Helix by Helix: Replacements in a Two-Helix Minibinder

The target was a bacterial STAS/SEC14 domain-containing protein.

Target sequence: MRFDIARDDERRQLIVTVSGPVTTEDVSKLIAAVRGESVSTYGLLYDAREIDVNGEMTAYYIRDLAASARLHAPLGGASIAIVTNNEALHGLARMYASLIEGSGYLVEVFQDRESAARWLDETSIDRH
Starting binder: SRERRRRQLRIELPVLKEGLRYLLRAIEDRKRRGDSDPETIESLEEIARELREMIPEVEEELEQ

Predicted structure:
């Protein structure tokens, strides 16, 4: 899995682009890199349109990731937008979103980056 | 703590069931269209198989 992280300080968004087959090592590196940005009040945009499900993605792993996200939920809340254009990945993203929702996360799944970024802007305003 | 875990499992169970239903529909739609590679379909079917195993495990834990 490859990933790129970009900060948009004007919109207060952290934009993560991911591609290729998922590996547990690369997901751990991504989580550490996102935490290293030290912007826990930013909206998170995960662009996963180029992700490949034939890596180490398993139902058990998805559930473990959700449990970890719940344990590390920021007290002020977090808004997460996930961008997928693949119906099967959309379903997996919805399952993950539902597993972490209500633990301080607002999560939504989109088909394009612009809609995701607008939603993050709207939820940032509501949190202020 | 046992009660906290049971509350969490009660939240998770319907989410896992809905995830499986959605995934099975997505797999069937891909097969009907015929435009997906076999490795992608097999990977999705493995995830669906894991959900089918996981759901009764959660149900058994809730019965205890």
């Amino acid at each position: 899995m490859r990933f790129d992280i970009a900060r948009d300080d004007e919109r207060r968004q952290l934009i993560v682009t991911v591609s290729g087959p998922v590996t547990t090592e690369d997901v751990s590196k991504l989580i550490a890199a996102v935490r290293g940005e030290s912007v826990s009040t930013y909206g998170l945009l995960y662009d996963a349109r180029e992700i490949d499900v034939n890596g180490e993605m398993t139902a058990y792993y998805i559930r473990d990731l959700a449990a970890s996200a719940r344990l590390h939920a920021p007290l002020g809340g977090a808004s997460i937008a996930i961008v997928t254009n693949n119906e099967a990945l959309h379903g997996l993203a919805r399952m993950y979103a539902s597993l972490i929702e209500g633990s301080g996360y607002l999560v939504e799944v989109f088909q394009d980056r612009e809609s995701a970024a607008r939603w993050l802007d709207e939820t940032s305003i509501d949190r202020h | 703590s046992r009660e906290r875990r049971r509350r969490q499992l009660r939240i998770e169970l319907p989410v896992l069931k809905e995830g499986l239903r959605y995934l099975l529909r997505a797999i069937e739609d891909r097969k009907r269209r015929g435009d997906s590679d076999p490795e992608t379909i097999e990977s999705l079917e493995e995830i669906a198989r894991e959900l089918r195993e996981m759901i009764p495990e959660v149900e058994e834990e809730l019965e205890q």

Every verdict on binding here was a prediction, read from the scored interface of a modelled complex; nothing was measured.

1. The first round made the replacement E50D in the starting binder, our first parent; "the parent" always means the best design so far. Glu50, on the binder's second helix, packed against the target's Thr58 and Tyr60 and hydrogen-bonded to the backbone of Ala59. If E50D was introduced into the binder, binding to the target was predicted to improve. Asp50 kept the hydrogen bond to the Ala59 backbone and rested on Ala59 and Tyr60, giving up Thr58. Perhaps the shorter acid simply fitted better, since the charge was unchanged. E50D was carried forward.

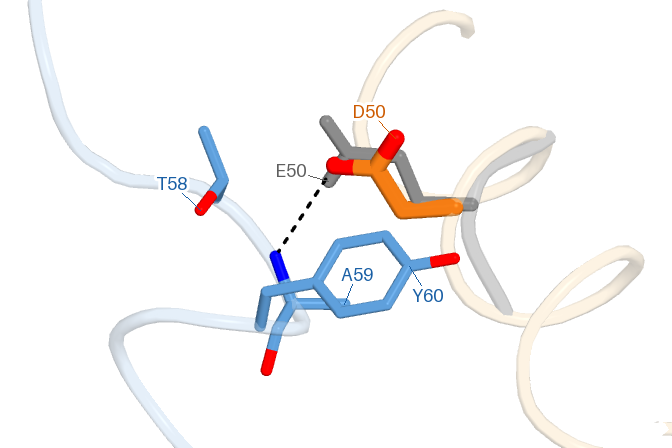
Close-up of E50D with the target's Thr58, Ala59 and Tyr60; the old side chain is gray, the new one orange and the target's residues blue. Only one of the repeated predictions is pictured each time, with dashes for its possible hydrogen bonds; the text goes by what most predictions agree on, which may be fewer bonds.

2. The next round took A26H on the first helix. Ala26 sat against the target's Glu87 and Ala88. The A26H variant was predicted to bind about as strongly as the parent. The binder shifted in its modelled pose, and His26 hydrogen-bonded to Glu87. Arg30 gained a salt bridge with Glu87, while Val15 lost Met95 and Tyr22 lost Gly91. The polar gains may have been offset by the lost packing. The parent stood.

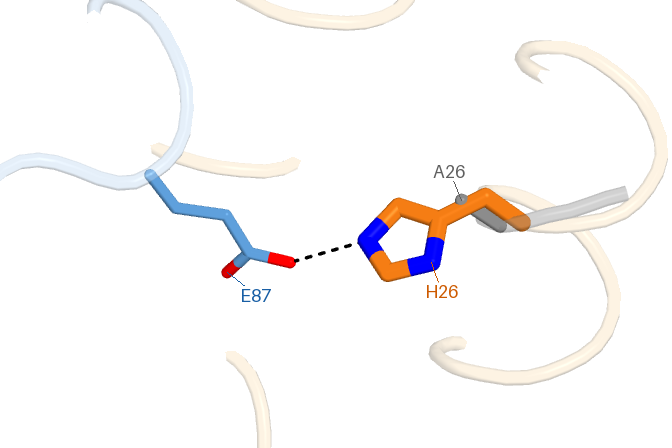
Close-up of A26H with the target's Glu87, the old binder laid onto the new pose.

3. Then came E63A, near the tail of the second helix, where Glu63 had no steady contact with the target. The model said E63A would leave the interface with the target intact. Ala63 had no steady contact either, so removing a charge there probably cost nothing because nothing was using it. The parent was unchanged.

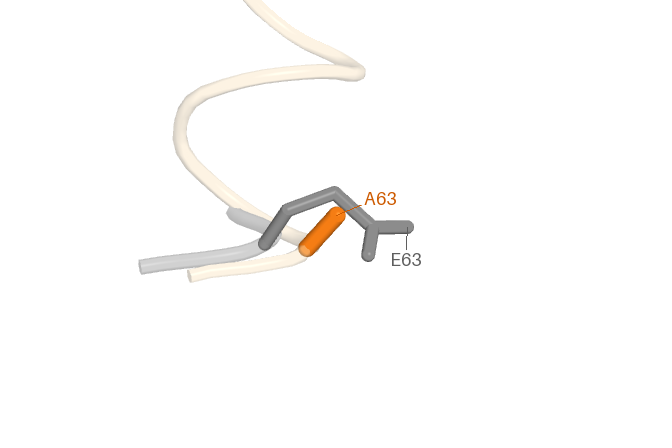
Close-up of E63A; no target residue is close enough to be drawn.

4. In this round the replacement was E12Q, on the first helix. Glu12 formed salt bridges with the target's Arg63 and Arg70 and packed on Leu99. E12Q was evaluated for its effect on binding to the target, and the predicted call was strongly unfavorable. The model could not place the variant reliably, so there were no new contacts to read. Gln is close to Glu in size but carries no charge, so the likely loss was the attraction to two arginines. Glu12 stayed.

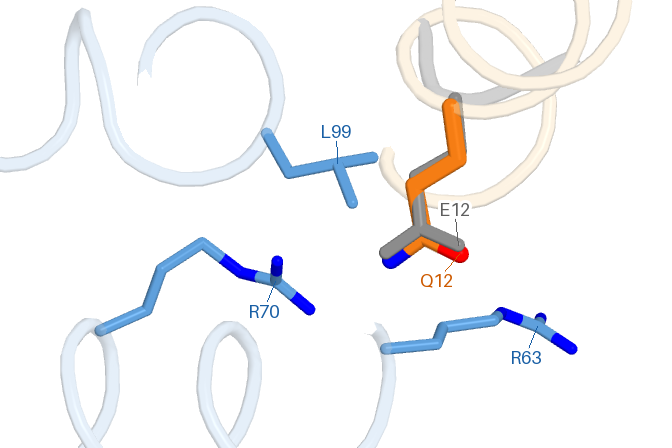
Close-up of E12Q with the target's Arg63, Arg70 and Leu99, the variant laid onto the earlier design's pose.

5. Two replacements went in together, V15I on the first helix and T40Q near the start of the second. Val15 packed on the target's Met95, Ser98 and Leu99; Thr40 just reached Val53. If V15I and T40Q were introduced together, binding was predicted to improve. Ile15 kept the same three neighbors, and Gln40 grazed Asp52 as well as Val53. A slightly larger greasy side chain at 15 may have filled its site better, but the pair was never separated, so neither earns the credit. Both were carried forward.

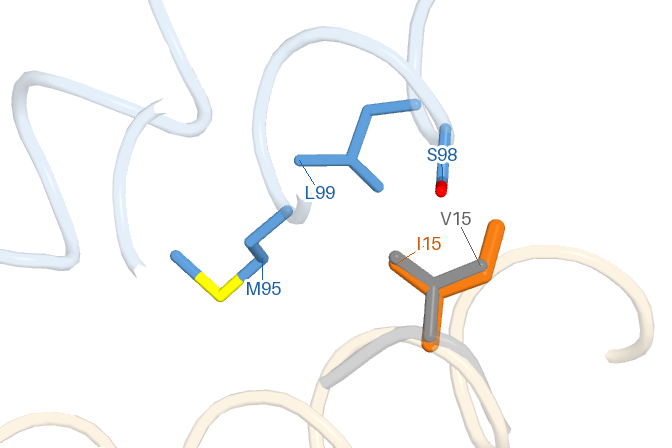
Close-up of V15I with the target's Met95, Ser98 and Leu99.

6. This round paired E39A with L44K, both on the second helix. Glu39 only brushed the target's Asn54, whereas Leu44 packed on Val53 and Ala88. The double variant was predicted to bind far less strongly. No trustworthy pose came back. One plausible reason is that Lys44 put a charge where a greasy side chain had been resting on greasy neighbors, though the pairing leaves E39A's share unknown. The parent stood.

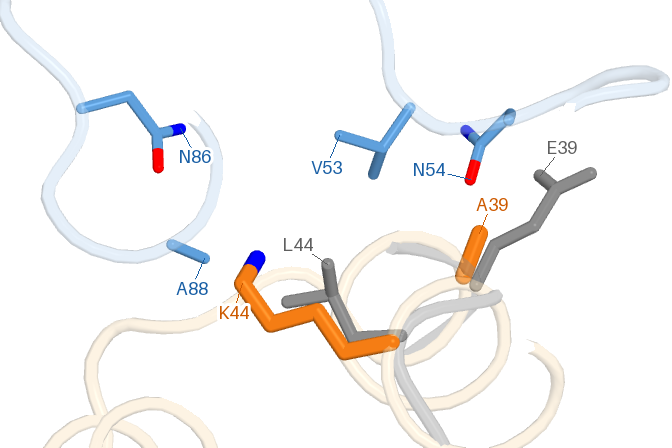
Close-up of L44K and E39A with the target's Val53, Asn54, Asn86 and Ala88, the variant laid onto the earlier design's pose.

7. A26D and Q40K were tried together. Ala26 packed on the target's Ala88, and Gln40 lightly touched Asp52 and Val53. The model said this pair would greatly weaken the interface with the target. Again the complex could not be placed with confidence. Asp26 would have brought negative charge close to the target's Glu87, which may have hurt; the round cannot say which replacement did the damage. Neither was kept.

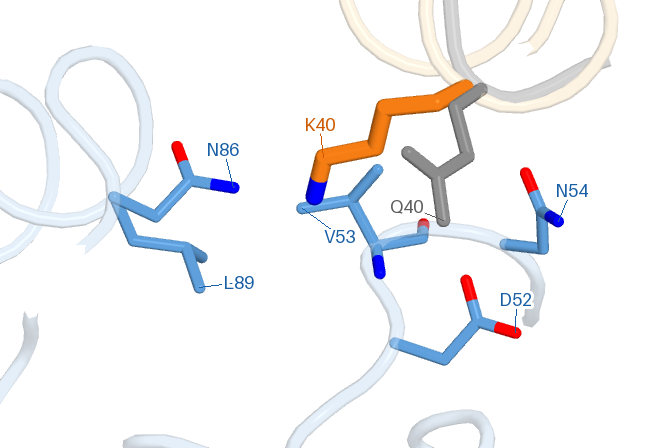
Close-up of Q40K with the target's Asp52, Val53, Asn54, Asn86 and Leu89, the variant laid onto the earlier design's pose.

8. Next, Q8R on the first helix was combined with D50P on the second. Gln8 packed on the target's Arg70; Asp50 held its hydrogen bond to the Ala59 backbone and packed on Ala59 and Tyr60. Q8R with D50P was evaluated for its effect on binding, and the predicted call was strongly unfavorable. The modelled pose was too uncertain to give contacts. Arg8 would have faced a like charge, and Pro50 could not have made the side-chain hydrogen bond; either could have contributed. The parent kept Gln8 and Asp50.

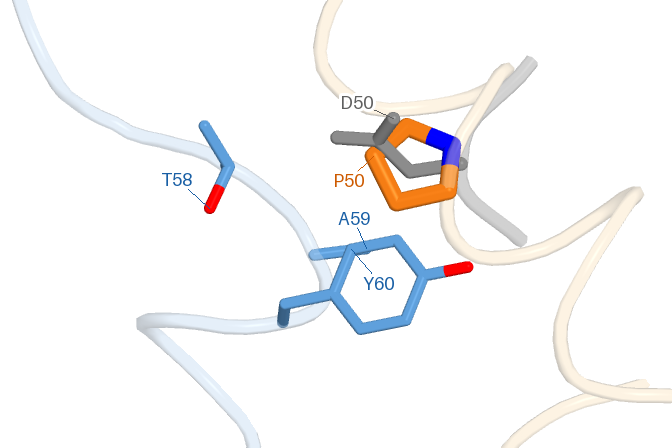
Close-up of D50P with the target's Thr58, Ala59 and Tyr60, the variant laid onto the earlier design's pose.

9. Position 40 came up again, this time alone, as Q40R. Gln40 still only grazed the target's Asp52 and Val53. If Q40R was introduced into the binder, binding to the target was predicted to weaken badly. No dependable pose emerged. With Asp52 nearby, a positive charge might have been expected to help, so the contacts do not explain this result. Gln40 remained.

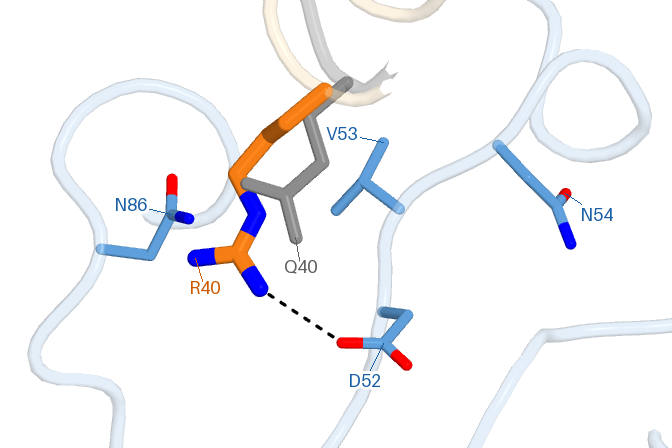
Close-up of Q40R with the target's Asp52, Val53, Asn54 and Asn86.

10. This round joined E39P, near the start of the second helix, to E57K, further along it. Glu39 skimmed the target's Asn54, and Glu57 skimmed Tyr60. The double variant probably bound about as strongly as the parent, by the model's estimate. Pro39 had no steady contact and Lys57 still only skimmed Tyr60. Elsewhere Leu16 picked up Arg63, Leu23 picked up Leu92 and Ala26 picked up Glu87. Both sites lay at the margin of the interface, which may be why so little changed. The parent stood.

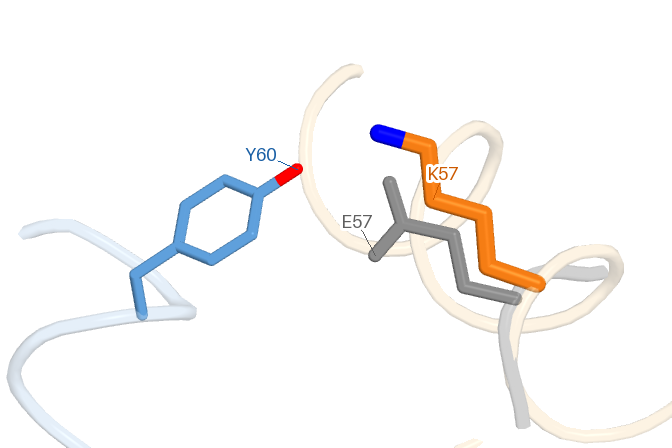
Close-up of E57K with the target's Tyr60.

11. I47V and L51I were made together in the middle of the second helix. Ile47 packed on the target's Met57, Ala59 and Leu92, and Leu51 on Ala59 and Met95. The model said the pair would greatly weaken the interface with the target. It offered no reliable pose. All four side chains are greasy, so polarity was not the issue; the smaller Val and the differently branched Ile may have packed less well. The two effects cannot be separated, and neither replacement was kept.

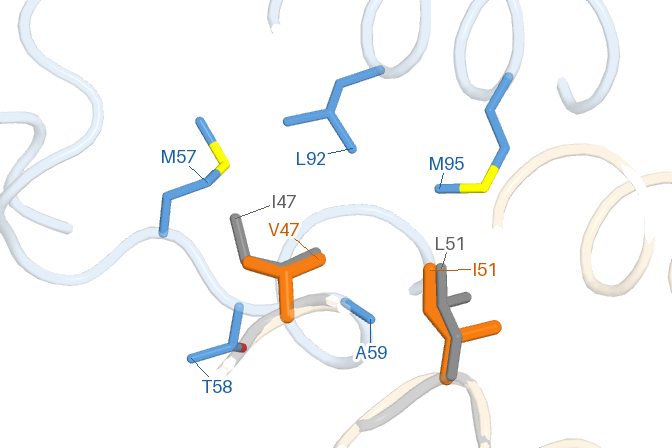
Close-up of I47V and L51I with the target's Met57, Thr58, Ala59, Leu92 and Met95, the variant laid onto the earlier design's pose.

12. On the first helix, L16Q was paired with R30F. Leu16 lightly met the target's Met95, and Arg30 hydrogen-bonded to Asn86. The pair was evaluated for its effect on binding to the target, and the predicted call was strongly unfavorable. Phe30 actually packed on Asn86, Glu87 and Ala88, and Gln16 brushed Arg63 and Met95. But Glu12 lost its salt bridge with Arg63, a plausible part of the cost. More contact at position 30 did not rescue the pair, and the parent stood.

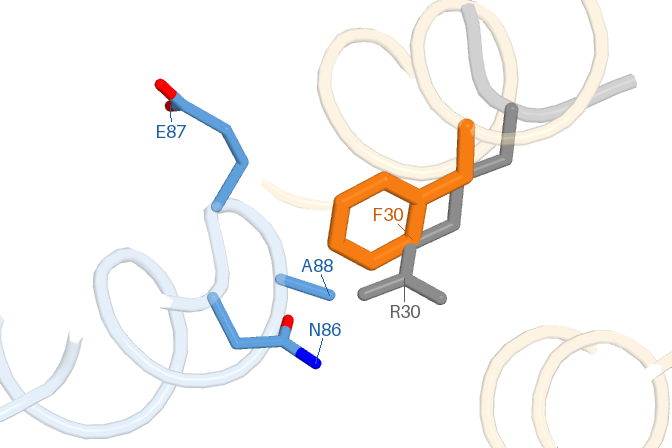
Close-up of R30F with the target's Asn86, Glu87 and Ala88.

13. Position 40 returned with Q40L. Gln40 had its usual slight touch on the target's Asp52 and Val53. If Q40L was introduced into the binder, binding to the target was predicted to stay about the same. Leu40 grazed Val53 and Asn86, while Leu44 lost its packing on Val53. One greasy contact may merely have been traded for another. Gln40 was retained.

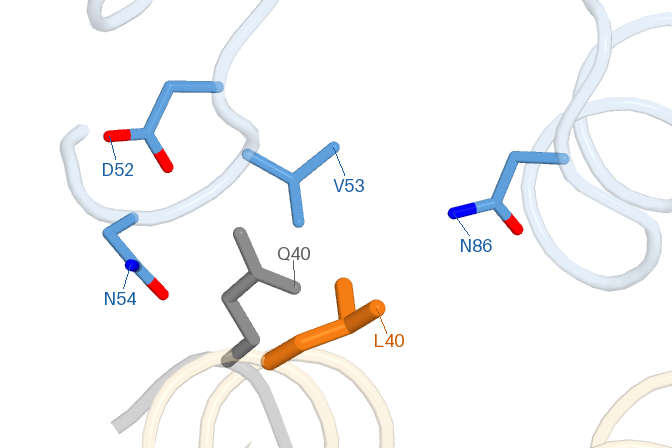
Close-up of Q40L with the target's Asp52, Val53, Asn54 and Asn86.

14. I15F was next, on the first helix. Ile15 packed on the target's Met95, Ser98 and Leu99. The I15F variant was predicted to bind far less strongly. Its placement could not be trusted. Phe is greasy too, so size and shape are the likelier trouble: the ring may have been too bulky for this spot. Ile15 stayed.

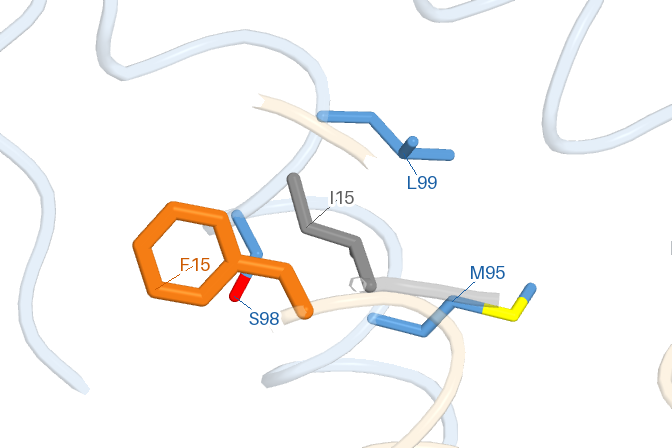
Close-up of I15F with the target's Met95, Ser98 and Leu99.

15. E18R and L23F went into the first helix together. Glu18 had no steady contact with the target, and Leu23 only grazed Leu92. The model said the pair would strengthen the interface with the target. Phe23 packed on Ala88, Gly91 and Leu92, while Arg18 still touched nothing steadily. Around them, Tyr22 hydrogen-bonded to the Glu87 backbone, Leu44 reached Glu87, and Arg30 exchanged its hydrogen bond to Asn86 for a salt bridge with Glu87. Ala26 lost Ala88. The broader aromatic surface at 23 is a reasonable explanation, but E18R was not tested apart from it. Both were carried forward.

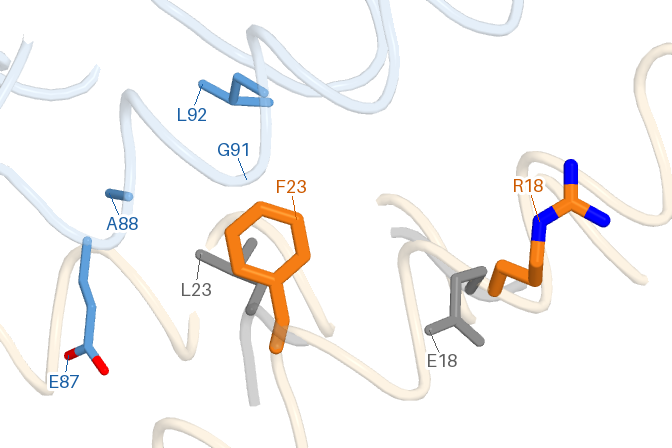
Close-up of L23F and E18R with the target's Glu87, Ala88, Gly91 and Leu92.

16. Another pair on the first helix followed, Q8I and E12H. Gln8 packed on the target's Arg70; Glu12 held salt bridges with Arg63 and Arg70 and packed on Leu99. The pair was evaluated for its effect on binding to the target, and the predicted call was strongly unfavorable. Ile8 packed on Arg70 and Leu71, and His12 met Ala66, Ala67 and Leu99, with a hydrogen bond to the Leu99 backbone. Tyr22 lost its hydrogen bond to the Glu87 backbone. The new contacts probably did not make up for the missing salt bridges. Neither replacement was kept.

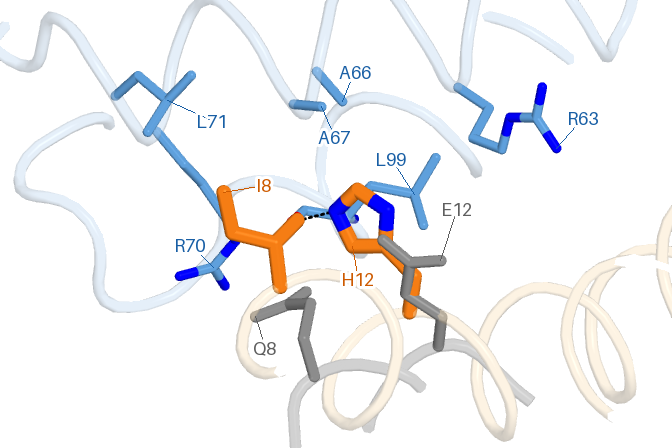
Close-up of E12H and Q8I with the target's Arg63, Ala66, Ala67, Arg70, Leu71 and Leu99.

The parent left standing was the design from round 15, carrying V15I, E18R, L23F, T40Q and E50D. It was predicted to bind far better than the starting binder.

Final binder: SRERRRRQLRIELPILKRGLRYFLRAIEDRKRRGDSDPEQIESLEEIARDLREMIPEVEEELEQ

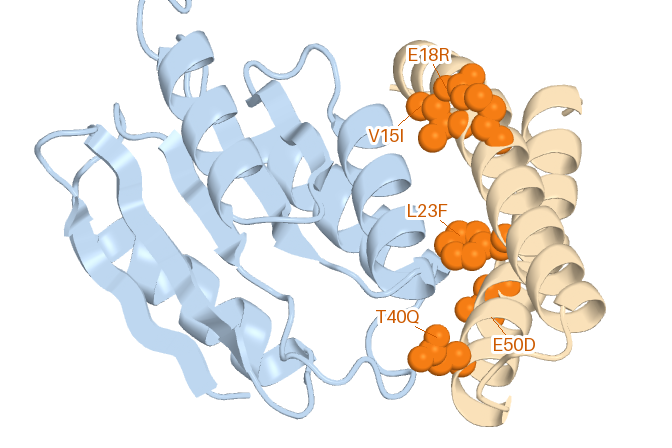
The whole final complex, target pale blue and binder pale orange, with the side chains that differ from the start shown as orange spheres.

So what did this target want from a binder, as far as the predictions favor anything? On the first helix, they favored an acid at position 12 to meet Arg63 and Arg70: losing it alone was costly, and both pairs that removed or disturbed its salt bridges also fared badly. Position 15 favored a mid-sized greasy side chain against Ser98 and Leu99, with Ile acceptable and Phe apparently too much. Position 23 seemed to suit an aromatic over Ala88, Gly91 and Leu92, and Arg30 paired with Glu87, though both lessons rest on paired replacements.

On the second helix, Leu44, Ile47 and Leu51 formed a greasy strip along Ala59, Ala88, Leu92 and Met95. A charge at 44, or reshaping 47 and 51 together, went with large predicted losses. Position 50 favored a short acid beside Ala59 and Tyr60. Position 40 accepted Gln or Leu, but Arg was costly there for reasons the contacts do not show. The things to avoid, then, are a lost charge at 12, excess bulk at 15, a positive charge at 40 and, more tentatively, charge within the greasy strip. Positions away from the contacts, such as 63, left more freedom.